# Substitutions in a minibinder against a LysR-family regulator

The target was a LysR-family transcriptional regulator from Pseudomonadota.

Target sequence: MNFQVLRYVVAATNVRHFGQAAEMCNVTQPSLSEQIIKFEEYLGVALFVRTRTGVIPTKVGLQVSILAQEALEIEKRIKALSPRLGGGG

Starting binder: SSEESSEGGGSLTEEERRENKVLFRLMRRHYRRYKAQAPDTPASRRAIRKVRRLLRRIKRLIENPGSSDARIFELGLEAYNIMQRAKEADEAAQ

Modelled complex:
Amino acid sequence: MNFQVLRYVVAATNVRHFGQAAEMCNVTQPSLSEQIIKFEEYLGVALFVRTRTGVIPTKVGLQVSILAQEALEIEKRIKALSPRLGGGG
Amino acid sequence: SSEESSEGGGSLTEEERRENKVLFRLMRRHYRRYKAQAPDTPASRRAIRKVRRLLRRIKRLIENPGSSDARIFELGLEAYNIMQRAKEADEAAQ
Repeated sequence: MNFQVLRYVVAATNVRHFGQAAEMCNVTQPSLSEQIIKFEEYLGVALFVRTRTGVIPTKVGLQVSILAQEALEIEKRIKALSPRLGGGG
Repeated sequence: SSEESSEGGGSLTEEERRENKVLFRLMRRHYRRYKAQAPDTPASRRAIRKVRRLLRRIKRLIENPGSSDARIFELGLEAYNIMQRAKEADEAAQ
């Protein structure tokens, strides 16, 4: 798995709507939805359930969202060590 | 009468109690990381206070066998979202 699907999971947990999460991530809703479904298949658990107005994370989905946010913060720190990616000059 | 509904109305299974303790510990760690990294802004100060109260409430509910599992989860999700919204607000102000 890669950091991109972790961004999708965090966005979907924040806004509880795959279409809005896709807009935040600058991807299409079908692309975001497909990647989340593949991640759920990889993990063997559902991370979200559908509701009338969008989605809600499962208990495992909330746990994954917390860990994903922390992993994305670590990714940012790794990139900051790069002269090319760290915003240095 | 009207007091009966919001935090009671269920019975936690042993498995649910275990799952809720795991989620609570993870949420508490996430809160500590958020608090350590948050800038000193009105948004972050309000989020820190709100999430602290939610975590204390979640802890008490987990220890009460009459608690609703759905209510415990809703409070946990609310705590997570409060921190995320405050982080986004502070980042947008930069």

All structures and binding effects here are model predictions, and experiments might show otherwise.

## Trial 1

Asn81Leu raised predicted affinity and became the incumbent. In the binder's third helix, Asn81 had only grazed target Thr13, Asn14 and Arg16, whereas leucine packed against Asn14. The closer fit probably outweighed losses elsewhere: binder Met27, Leu77 and Glu88 gave up contacts with target Leu62, Arg16 and Asn14, respectively.

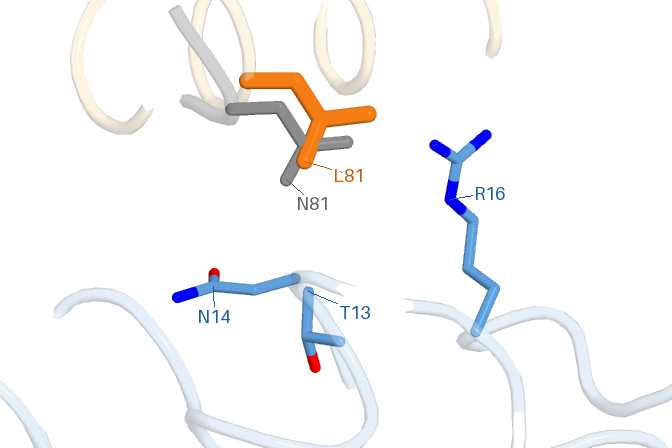
Asn81Leu beside target Thr13, Asn14 and Arg16, with the old side chain gray, the new one orange and target residues blue. Each close-up shows one of several predicted models, with close polar atoms joined by dashes; some don't hold up in repeat predictions, and the text doesn't count them.

## Trial 2

Lys50Arg/Gly76Gln/Gln84Asn produced a large predicted loss, and the complex could not be modelled reliably. Binder Lys50 had made no lasting contact, Gly76 had lain near target Leu62, and Gln84 had hydrogen-bonded to target Gln69. Glutamine may have crowded the space left by glycine, or the shorter asparagine may have fallen short of its partner, but neither was tested alone.

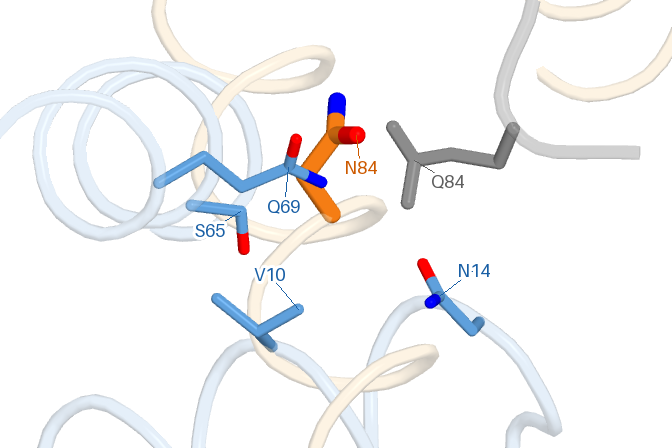
Gln84Asn near target Val10, Asn14, Ser65 and Gln69, with the variant overlaid on the earlier pose.

## Trial 3

Ser5Ala left predicted affinity essentially unchanged, and the incumbent stayed. Neither side chain at this binder loop position engaged the target.

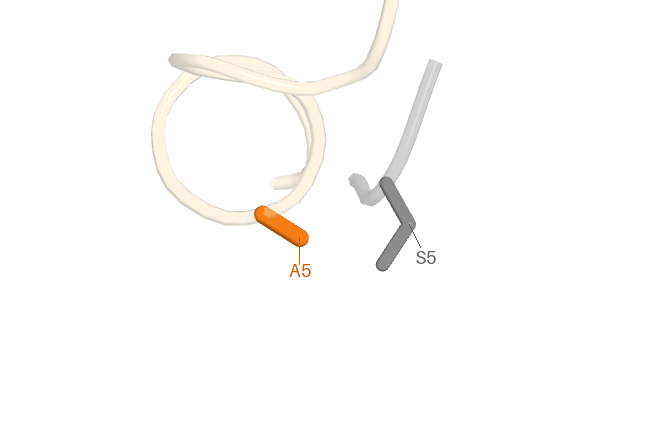
Ser5Ala, with the old binder overlaid on the new pose and no target residue close enough to draw.

## Trial 4

Tyr80Arg was far inferior by the score. From the binder's third helix, tyrosine had packed against target Thr13, Leu62, Ile66 and Gln69 while hydrogen-bonding to Asn14 and Gln69. Arginine kept those bonds and added one to Ser65, but packed only against Leu62. Polar contacts apparently could not replace a broad ring covering this partly hydrophobic surface.

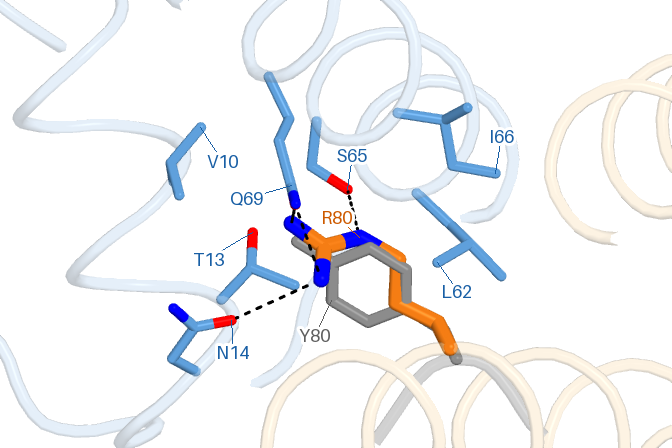
Tyr80Arg among target Val10, Thr13, Asn14, Leu62, Ser65, Ile66 and Gln69.

## Trial 5

Met27Val/Gln37Arg/Leu77Phe gave a predicted gain, and all three substitutions entered the incumbent. In the binder's third helix, Phe77 kept leucine's packing against target Pro57 and Leu62 and also reached Arg16. In the first helix, Val27 only brushed target Ile66, which methionine had packed against, and Arg37, like glutamine, hardly met target Glu73. Binder Tyr80 also stopped packing against target Gln69.

The aromatic ring offered a plausible explanation, since it can lie against both proline and arginine, but its contribution was not isolated.

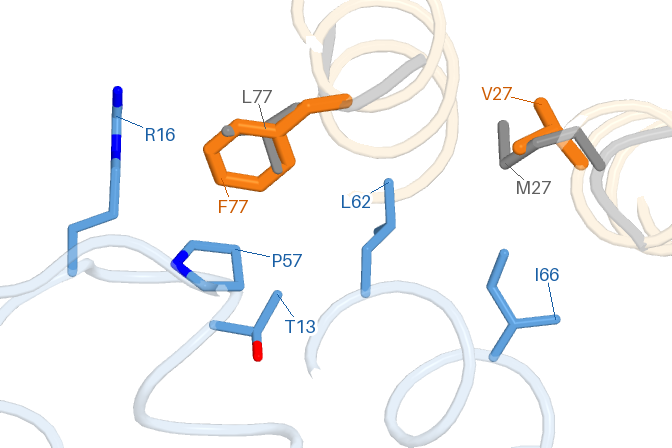
Leu77Phe and Met27Val with target Thr13, Arg16, Pro57, Leu62 and Ile66.

## Trial 6

Tyr34Phe/Lys50Arg/Ile82Thr scored level with the incumbent and was not kept. None of these positions held a steady target contact before or after. Elsewhere, binder His30 gained packing and a hydrogen bond with target Glu70, while target Gln69 gained packing from binder Gln84 and lost its bond to Tyr80. These shifts may have offset one another.

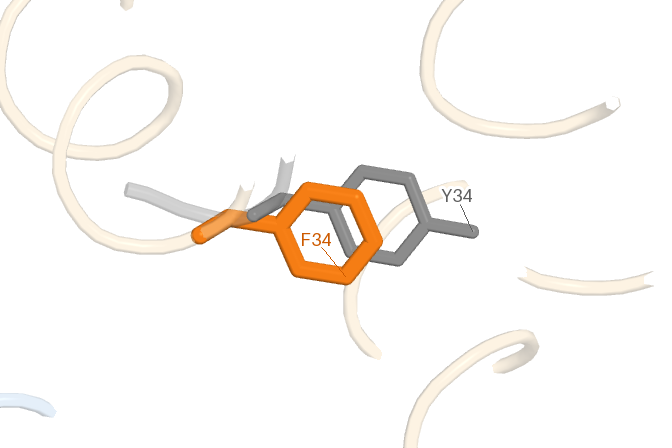
Tyr34Phe, with no target residue close enough to draw.

## Trial 7

Arg85Glu made no appreciable difference to predicted affinity. It removed a positive charge in the binder's third helix that had sat close to target Arg16, but glutamate formed no lasting salt bridge, and binder Leu81 lost its packing against target Asn14. Any relief from repulsion may have been small or cancelled out, and Arg85 stayed.

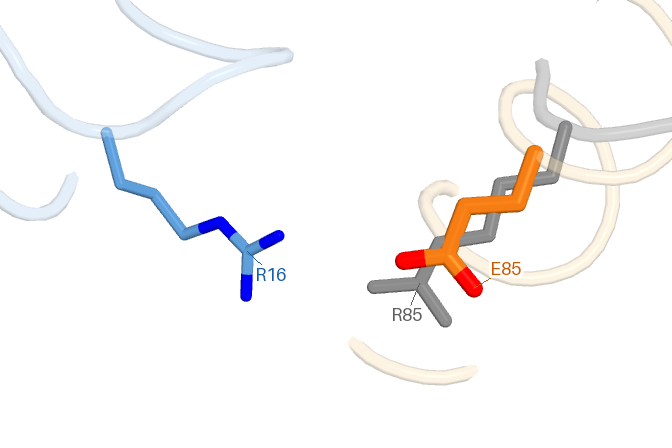
Arg85Glu beside target Arg16.

## Trial 8

With Lys21Glu, predicted affinity held steady and the incumbent remained. This charge reversal in the binder's first helix probably mattered little because neither residue had a target partner.

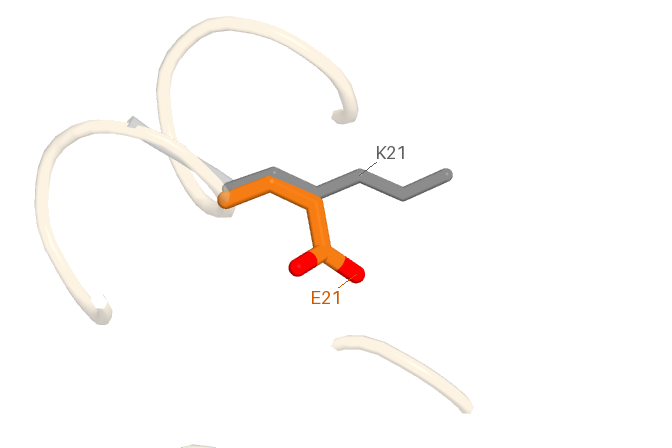
Lys21Glu, with no target residue within drawing range.

## Trial 9

Lys50Arg alone was neutral by the score and was not adopted. Both side chains, in the binder's second helix, stayed clear of the target. This suggested that the loss in trial 2 arose from Gly76Gln, Gln84Asn or the combination.

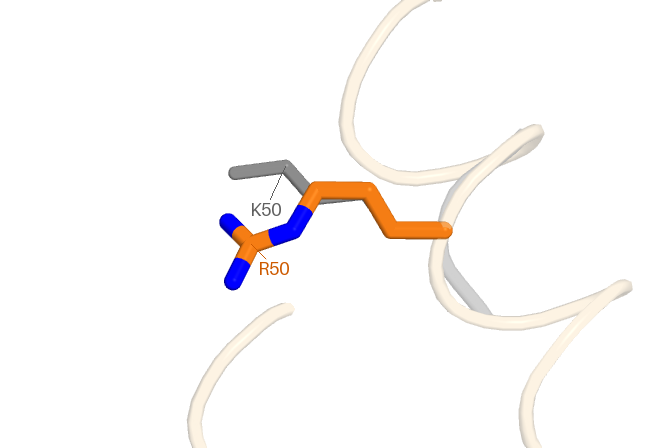
Lys50Arg, with no target residue near enough to show.

## Trial 10

Asn20Leu brought neither a predicted gain nor a loss, so asparagine stayed. In the binder's first helix, a hydrogen bond to target Lys59 gave way to packing against the same residue. Lysine has a hydrocarbon stem as well as a charged tip, which may explain why either contact served.

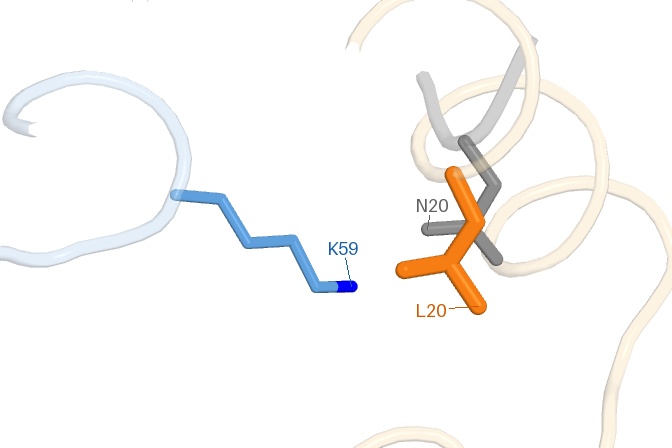
Asn20Leu beside target Lys59.

## Trial 11

Arg25Ala/Glu88Ala/Glu91Ala scored about the same as the incumbent, which was retained. Binder Arg25 and Glu91 had lacked stable partners, and Glu88 had only skimmed target Asn14. The alanines made no steady contacts, so trimming these charged side chains apparently removed little from the interface.

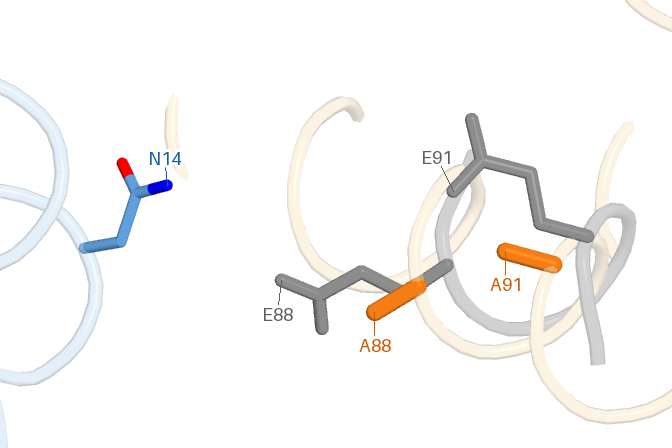
Glu88Ala and Glu91Ala, shown with target Asn14.

## Trial 12

Predicted affinity fell with Phe77Gln. Glutamine hydrogen-bonded to target Arg16 but gave up the ring's packing against Arg16, Pro57 and Leu62. Although binder Arg85 no longer lay close to the like-charged Arg16, neither change made up the difference. This site appeared to need nonpolar bulk more than a hydrogen bond.

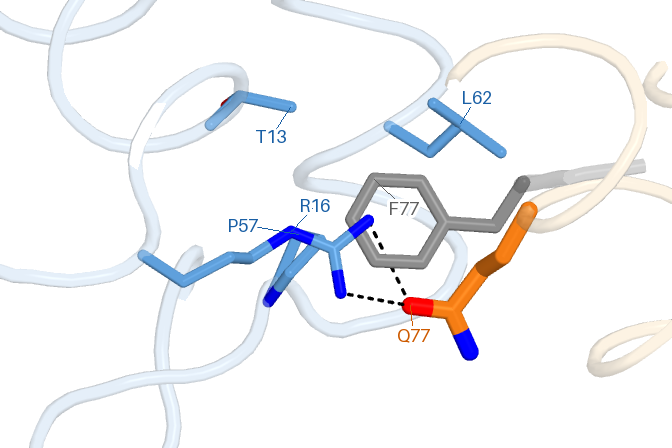
Phe77Gln with target Thr13, Arg16, Pro57 and Leu62.

## Trial 13

Phe77Lys/Leu81Pro/Lys87Arg was much inferior by the score and yielded no trustworthy binding pose. Binder Phe77 had covered target Arg16, Pro57 and Leu62, Leu81 had rested on Asn14, and Lys87 had only brushed Gln69 and Glu73. Lysine at 77 could have repelled Arg16, and proline could have distorted the binder's third helix, but the effects could not be separated.

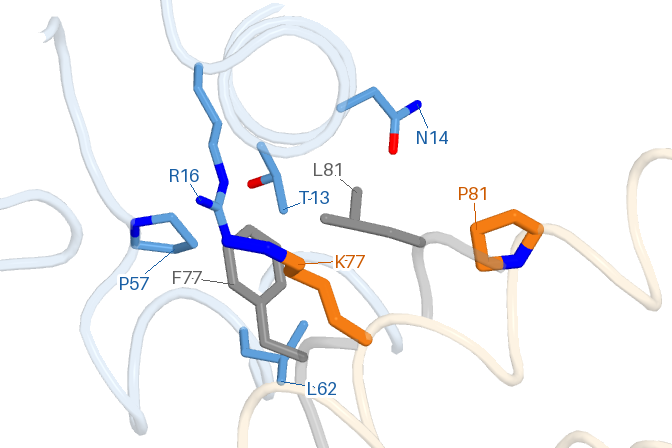
Phe77Lys and Leu81Pro with target Thr13, Asn14, Arg16, Pro57 and Leu62.

## Trial 14

Asn20Tyr/Asp69Ala/Phe77Tyr left predicted affinity about where it was, and the incumbent stood. Binder Tyr20 packed against target Lys59 in place of asparagine's hydrogen bond, while Ala69 lost aspartate's salt bridge to that lysine. Tyr77 preserved the ring's packing against target Arg16, Pro57 and Leu62 and added a hydrogen bond to the Thr13 backbone. Tyrosine thus seemed acceptable here, although gains and losses may have masked each other.

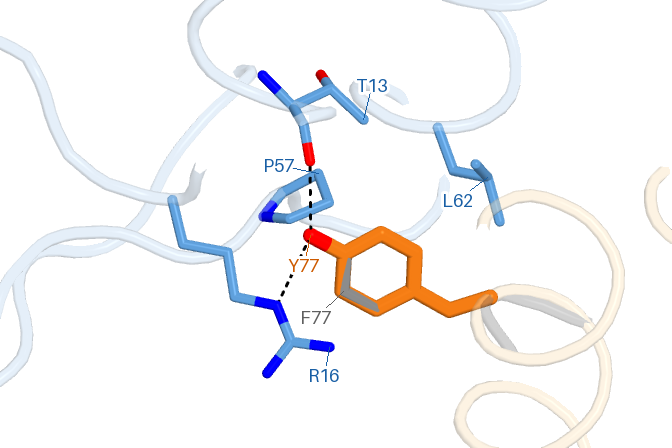
Phe77Tyr with target Thr13, Arg16, Pro57 and Leu62.

## Trial 15

Arg37His had no clear effect on the score and was not carried forward. Binder Arg37 had made only glancing contact with target Glu73, and histidine made no steady contact. This hinted that arginine had contributed little to the predicted gain in trial 5.

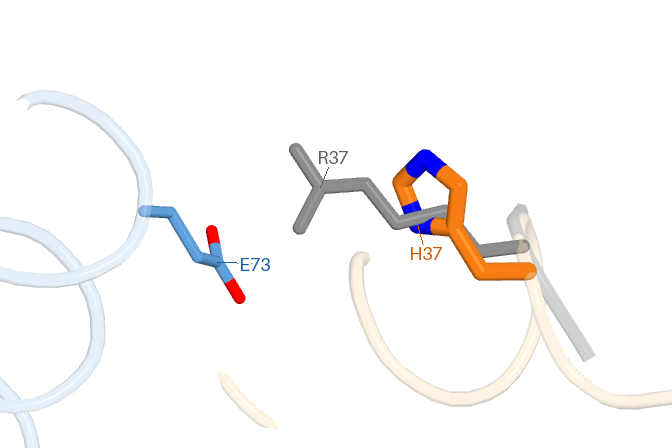
Arg37His, shown with target Glu73.

## Trial 16

His30Arg/Arg33Asn/Phe77Met resulted in a predicted loss. In the binder's first helix, Arg30 formed a salt bridge with target Glu73 but gave up histidine's packing against Ile66. Asn33 lost arginine's packing against target Glu70 and its bridge to Glu73. Met77 still met target Pro57 and Leu62, but not Arg16.

Binder Phe73 also lost contact with target Pro57, and Tyr80 lost its hydrogen bonds to target Asn14 and Gln69. The interface seemed to loosen along both helices, with no single substitution identifiable as the cause.

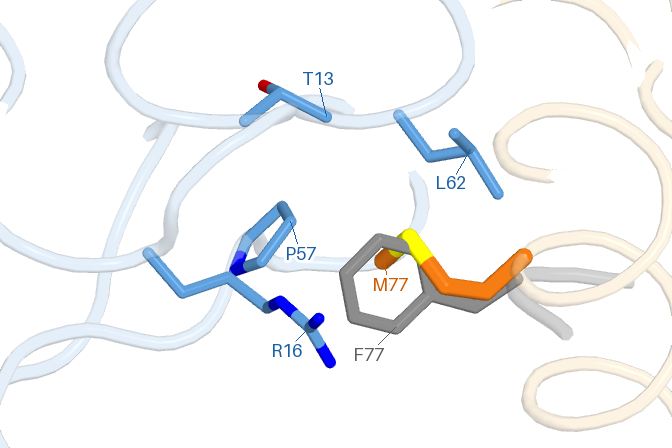
Phe77Met with target Thr13, Arg16, Pro57 and Leu62.

## The final design

The best design was the incumbent from trial 5, carrying Met27Val/Gln37Arg/Leu77Phe/Asn81Leu. It surpassed the starting binder in predicted affinity, and its interface was modelled with confidence.

Final sequence: SSEESSEGGGSLTEEERRENKVLFRLVRRHYRRYKARAPDTPASRRAIRKVRRLLRRIKRLIENPGSSDARIFELGFEAYLIMQRAKEADEAAQ

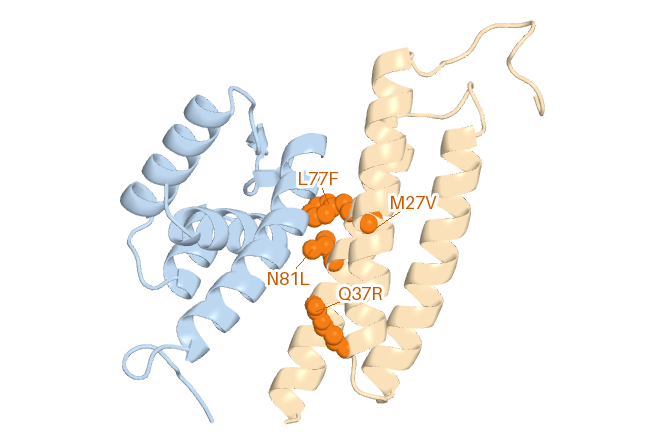
The final complex, with the target pale blue, the binder pale orange and side chains that differ from the start as orange spheres.

## What the predictions favored

The predictions favored aromatic packing from the binder's third helix: Tyr80 across target Thr13, Asn14, Leu62 and Ile66, and phenylalanine or possibly tyrosine at 77 against Arg16, Pro57 and Leu62. Leucine was preferred to asparagine at 81, beside target Asn14. Binder Phe73, Leu23 and Leu26, never varied, covered more of the surface from target Pro57 to Leu67, and His30 lay against Ile66.

Polar contacts bordered this core. Binder Glu19 and Asp69 paired with target Lys59, Arg29 and Arg33 formed salt bridges with target Glu70 and Glu73, and Gln84 hydrogen-bonded to target Gln69. Their individual importance was not established, while position 20 accepted either a polar or a nonpolar side chain.

The clearest thing to avoid was trading the rings at 77 or 80 for flexible polar side chains, even with new hydrogen bonds. Proline within the third helix and added bulk at Gly76 were suspect, though tested only in combinations. Substitutions confined to positions away from the interface offered no predicted gain.